Scientist: A tyrosine sits on the target's exposed strand, next to an acidic helix. The target is a plasmid stabilization system protein from Shewanella: MSVVKLEYTKTFEDTVNSAISHYSQWNEEIAVIERIEAVIDAFEVSVMQNPLSHSLCQELVELGVTQVRHAIKEDFRILYEVSYVSGEVLITVLLFLSQRQSIQNQLINHCLVYK

The starting minibinder, our first template, is: DIYLYYFRALRLMRIVERLARGYTIEEVRVYPRRDDDGRDYIEVVLLLRDEDDPDRRARIVIRVDENGRIEVRFADDDGLVYEIRFAVDDDDDD

Structure prediction before any mutation:
Amino acid sequence: MSVVKLEYTKTFEDTVNSAISHYSQWNEEIAVIERIEAVIDAFEVSVMQNPLSHSLCQELVELGVTQVRHAIKEDFRILYEVSYVSGEVLITVLLFLSQRQSIQNQLINHCLVYK
Amino acid sequence: DIYLYYFRALRLMRIVERLARGYTIEEVRVYPRRDDDGRDYIEVVLLLRDEDDPDRRARIVIRVDENGRIEVRFADDDGLVYEIRFAVDDDDDD
């Protein structure tokens, strides 16, 4: 029996909502939502097929955080980590970021480094 | 913010559509439930039949609890299981 688990964190949800609010200032909201949903769909497909298919987030590696991967699609990136519990794969989806958001803002706003 | 309430509904709809691709939904069952911790939840079961092989089955189980946690579980006859969850904020502790 093959089991792949994926969890969308509340922080991920909050960052998706923030990205939608941000881009809707200059674009139709429905178009923004559809583009972001397509990015999330593509991410889900890729990581459920191969959880390790995306590289480590080098910006975080440089700050000593070595377990976070990022999937880059269009102008966005999705940060996630992979863990193994009782022989099962768990994908924890952490952040939805635009490429225009600075890494400093992400670290400050979401406490990934400053636990 | 009205979008905050729709985010999970939109993701849920797209997840279910993708997981059910290639199947016919034969039956939808809805159960009000209470877990061992006393939390109420709604369980929705989609019974699926493969469009190309009528002897193959799958199911999608969706659980939505009173705190807004959503869980989707797909399982087919080959033992493949996909599970997707939406966690809740820790600030919502009882």

Colleague: That tyrosine is Y8. Binder strand 5 pairs with its strand, while binder helix 1 lies against the target's helices. All structures and binding changes here are computed, not measured.

Scientist: Binder V81 touches target M1 and V3 and forms a backbone hydrogen bond with V4. Is predicted binding weaker or stronger with V81P?

Colleague: Weaker. Proline only grazes target V3, and binder positions 81 and 83 both lose their bonds to V4. Its missing amide hydrogen probably frays the pairing.

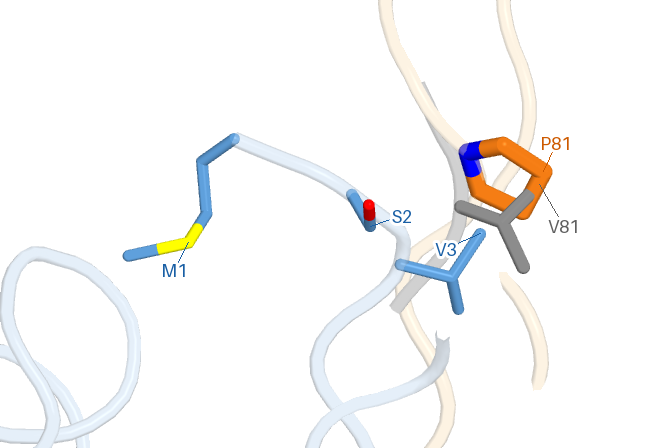
V81P near target M1, S2 and V3, with the old side chain gray, the new orange and target residues blue. In every panel, a dashed line is a polar contact in that particular model; the text goes by what most predictions agree on, which may be fewer bonds.

Scientist: Binder R11 forms salt bridges with target E37, D41 and E44 and contacts I40. Which way does modelled binding move with R11L?

Colleague: Sharply downward, with no reliable docking. Leucine presumably leaves those acids without a countercharge.

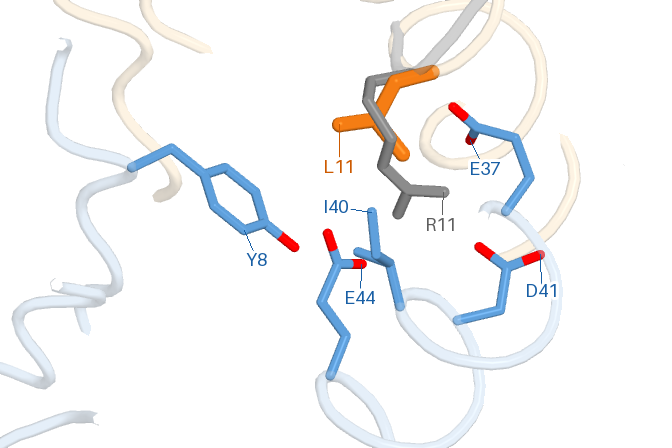
R11L overlaid on the earlier pose, near target E37, D41 and E44.

Scientist: Binder L10 brushes target I33 and E37. In what direction, if any, would L10R move predicted binding?

Colleague: Upward, so this mutant becomes the template. R10 rests against target I33, though binder R14 loses its bridge to E34. A long, positive side chain plausibly suits these acidic surroundings.

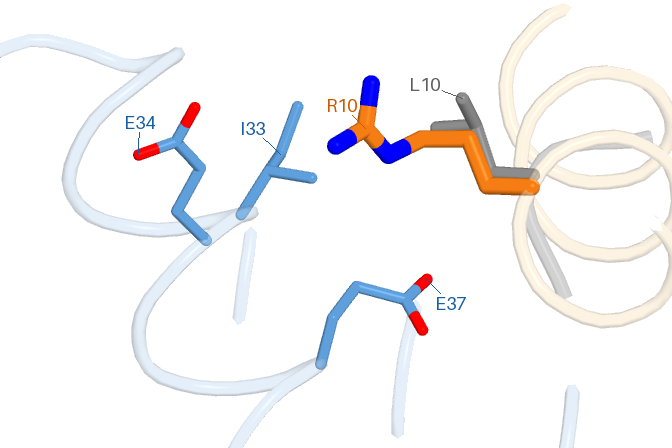
L10R beside target I33, E34 and E37.

Scientist: Binder F7 nestles against target F12, E13 and V16. Say what F7Y does to the modelled interaction.

Colleague: It loosens it. The F12 contact goes, and binder Y3 and R8 lose packing too. The added hydroxyl may fit this partly hydrophobic patch poorly.

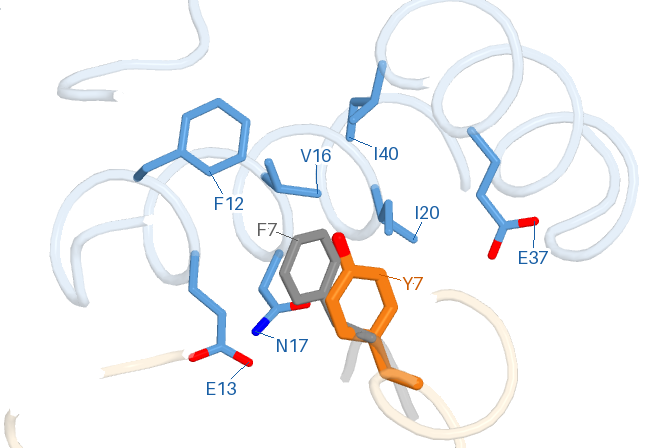
F7Y among target F12, E13 and V16.

Scientist: Binder L4 touches target K10 and E13. What would you expect from L4M?

Colleague: Essentially no predicted change, so L4 stays. Methionine keeps only K10, while binder R10 and R14 gain bridges to target E34, perhaps compensating.

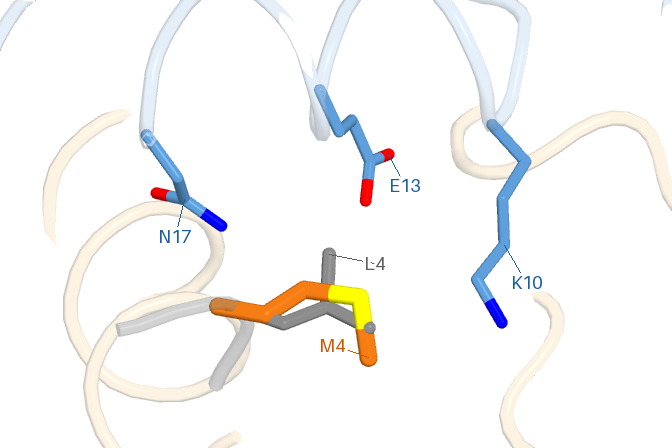
L4M near target K10, E13 and N17.

Scientist: Binder I84 lies against target L6, Y8 and M48. Is the I84P mutant predicted to be weaker or stronger?

Colleague: Much weaker, and no dependable complex emerges. A mid-strand proline probably distorts the pairing while removing hydrophobic bulk.

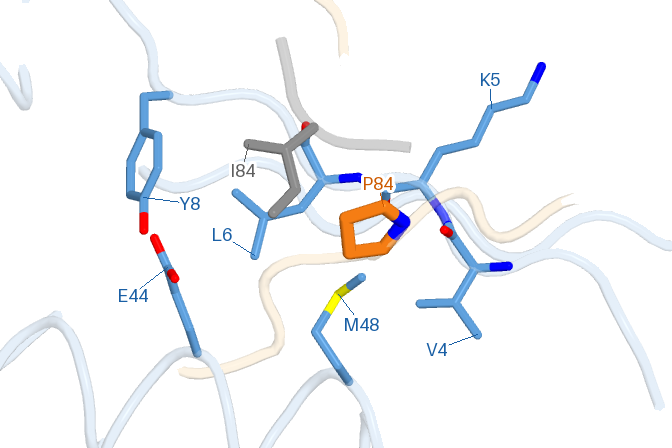
I84P overlaid on the earlier pose, near target L6, Y8 and M48.

Scientist: Binder R11 bridges three target acids, while R14 touches target E37 and bridges D41. Where does computed binding go with R11E+R14S?

Colleague: Steeply downward, without a trustworthy pose. Charge repulsion is a likely cause, though neither substitution is isolated.

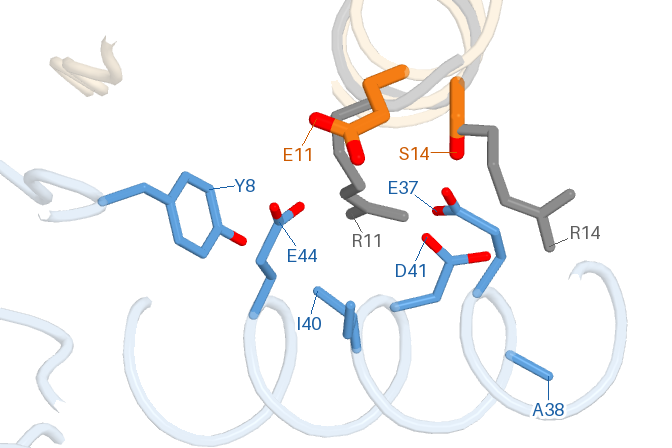
R11E+R14S overlaid on the earlier pose, near target E37, D41 and E44.

Scientist: Binder D89 forms a salt bridge with target K10. Would D89Q move predicted binding either way?

Colleague: It stays put, as does the template. Glutamine still touches K10, and binder R14 regains target E34, so the lost bridge seems dispensable.

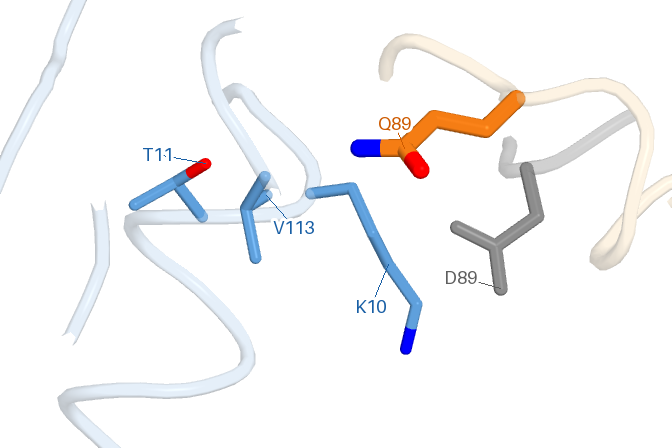
D89Q beside target K10 and T11.

Scientist: Binder R18 bridges target E44 and contacts V45. What does R18A do to the computed interaction?

Colleague: It weakens it. Alanine makes no lasting contact, presumably lacking both the reach and the charge.

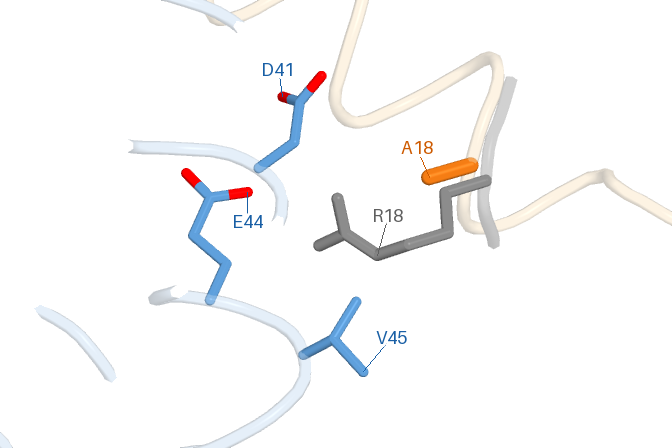
R18A near target D41, E44 and V45.

Scientist: With binder F7 on target F12, E13 and V16, and binder R18 on E44 and V45, what do you anticipate from F7Y+R18Q?

Colleague: A large predicted decline. Y7 loses F12, and Q18 touches only target D41. F7Y alone costs less, suggesting that losing R18's bridge adds to the damage.

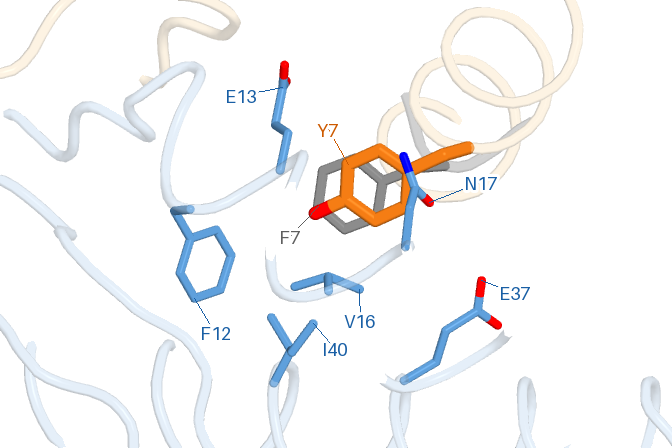
F7Y from the double mutant, near target F12, E13 and V16.

Scientist: Binder L19 has no persistent target contact. Weaker or stronger with L19F?

Colleague: Stronger in the prediction, and F19 joins the template. It makes no lasting contact in this model either, so the contacts don't explain the gain.

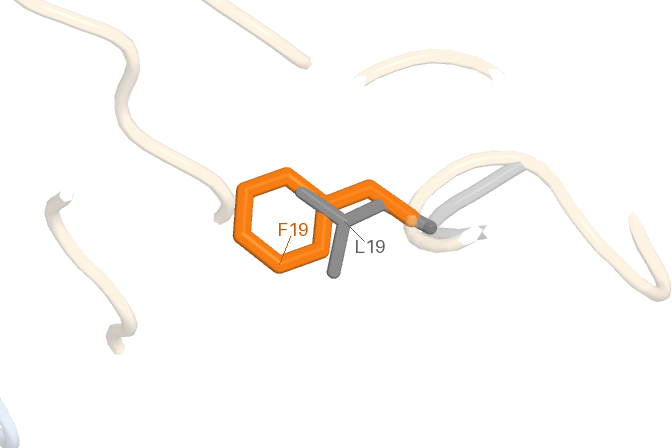
L19F, with no target residue close enough to draw.

Scientist: Binder R10 touches target I33, and binder R11 spans E37, D41 and E44. Which way does modelled binding move with R10L+R11K?

Colleague: Far downward, leaving no reliable pose. R10L undoes an earlier gain, and lysine may not bridge several acids as arginine's broad guanidinium does, but their shares are unresolved.

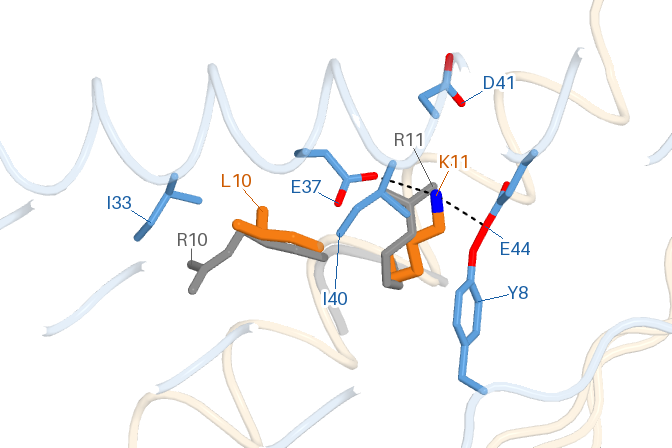
R10L+R11K near target I33, E37, D41 and E44.

Scientist: Binder F86 leans on target Y8. In what direction, if any, would F86Y shift predicted binding?

Colleague: Sharply downward. Y86 still meets Y8, while binder A87 loses target E7 and binder F7 gains I40. The hydroxyl may be poorly accommodated, though these shifts hardly explain such a drop.

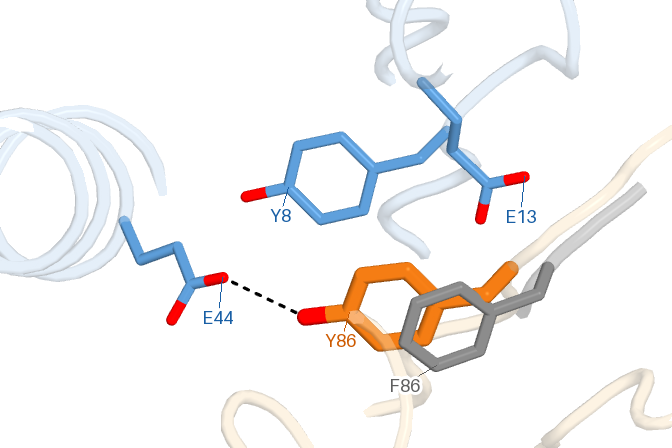
F86Y beside target Y8, E13 and E44.

Scientist: Binder R11 holds its three target acids, and binder L80 skims S2. Say what R11Y+L80Y does to the modelled interaction.

Colleague: It loosens it greatly, with no convincing placement. Losing R11's bridges could suffice, as R11L suggests, but L80Y's part is unknown.

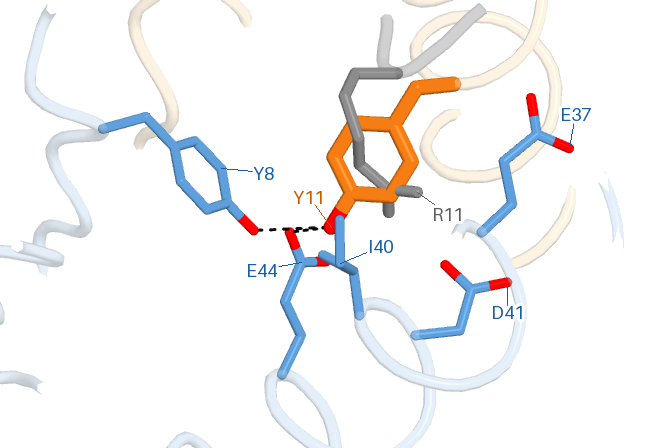
R11Y from the double mutant, near target E37, D41 and E44.

Scientist: Binder F86 touches target Y8, while binder A87 contacts E7 and bonds to Y8's backbone. What would you expect from F86Y+A87G?

Colleague: A predicted improvement, and both enter the template. Y86 touches target Y8 and E13 and hydrogen-bonds to E44, while G87's backbone bonds to E13. Binder V88 takes over the E7 contact, and binder R10 bridges E37. Since F86Y alone fares badly, glycine's flexibility probably lets the tyrosine settle. A87G alone is untested.

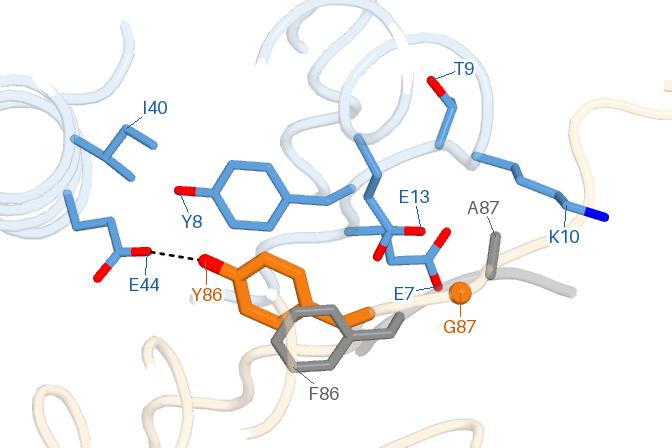
F86Y+A87G among target E7, Y8, E13 and E44.

Scientist: Binder L80 only grazes target S2. Is computed binding weaker or stronger with L80N?

Colleague: Neither, so L80 stays. Asparagine hydrogen-bonds to S2's backbone, perhaps merely replacing bonds to water.

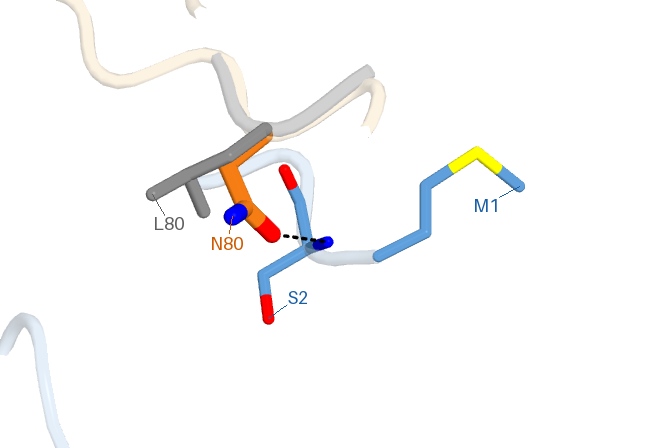
L80N beside target M1 and S2.

Scientist: Binder L4 touches target K10 and E13, while binder D40 has no stable partner there. Where does predicted binding go with L4M+D40R?

Colleague: Downward. M4 keeps only E13, R40 makes no lasting contact, and binder R14 loses target E34. L4M is neutral in an earlier template, which hints at an indirect effect of D40R without proving it.

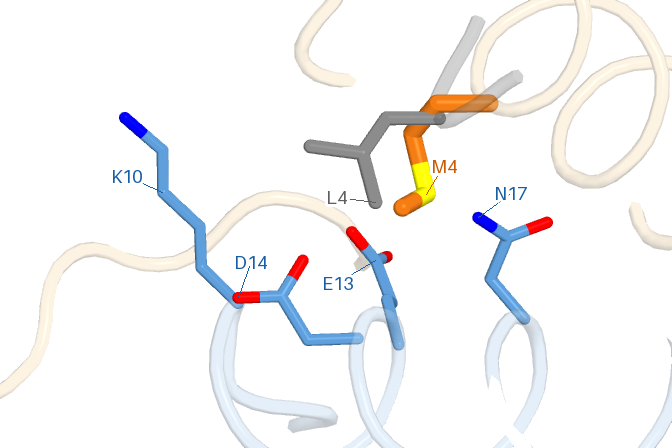
L4M from the double mutant, near target K10 and E13.

Scientist: Binder R8 both lies against target E13 and forms a salt bridge with it. How, if at all, would R8K move modelled binding?

Colleague: Far downward. Lysine keeps the bridge but loses the packing. Binder F7, R10 and R14 each shed a contact, while Y3 and Y6 find new ones, suggesting that the helix shifts.

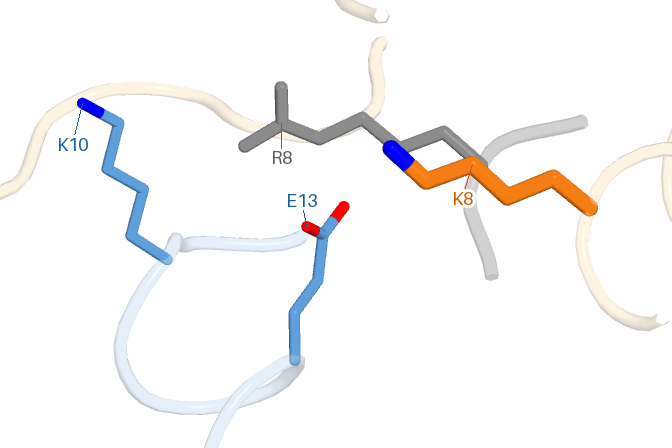
R8K near target K10 and E13.

Scientist: Which design comes out best overall?

Colleague: The template carrying L10R+L19F+F86Y+A87G, predicted to bind far better than the start: DIYLYYFRARRLMRIVERFARGYTIEEVRVYPRRDDDGRDYIEVVLLLRDEDDPDRRARIVIRVDENGRIEVRFADDDGLVYEIRYGVDDDDDD

Its interface is modelled with confidence, and here binder F19 does touch target M48, a possible clue to its benefit.

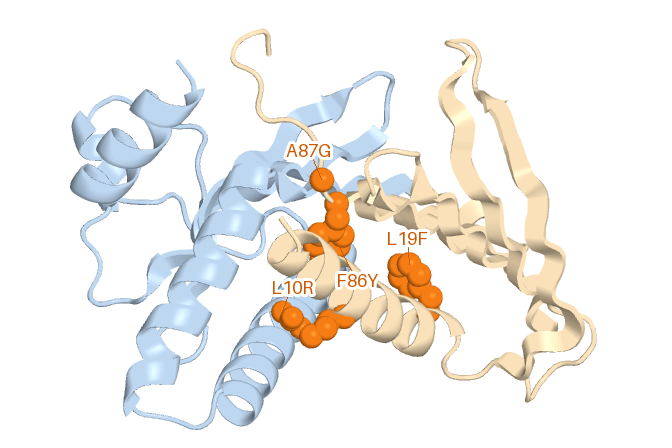
The final complex, target pale blue and binder pale orange, with side chains that differ from the start as orange spheres.

Scientist: So what does this target want from a binder?

Colleague: The predictions favor an arginine-rich helix beside a paired strand. Binder R11 sits among target E37, D41 and E44, supported by R10, R14 and R18, while binder R8 holds target E13. Phenylalanine is preferred at binder positions 7 and 19. Binder residues 81 to 85 supply backbone pairing, with hydrophobic I84 against target L6, Y8 and M48. Position 86 offers Y8 an aromatic ring, with tyrosine favored only alongside G87. Positions 80 and 89 appear more tolerant.

The predictions argue against proline in that strand, tyrosine at 7, and neutral or acidic replacements at 11 or neutral ones at 18. Even lysine is no safe stand-in for arginine, as position 8 shows.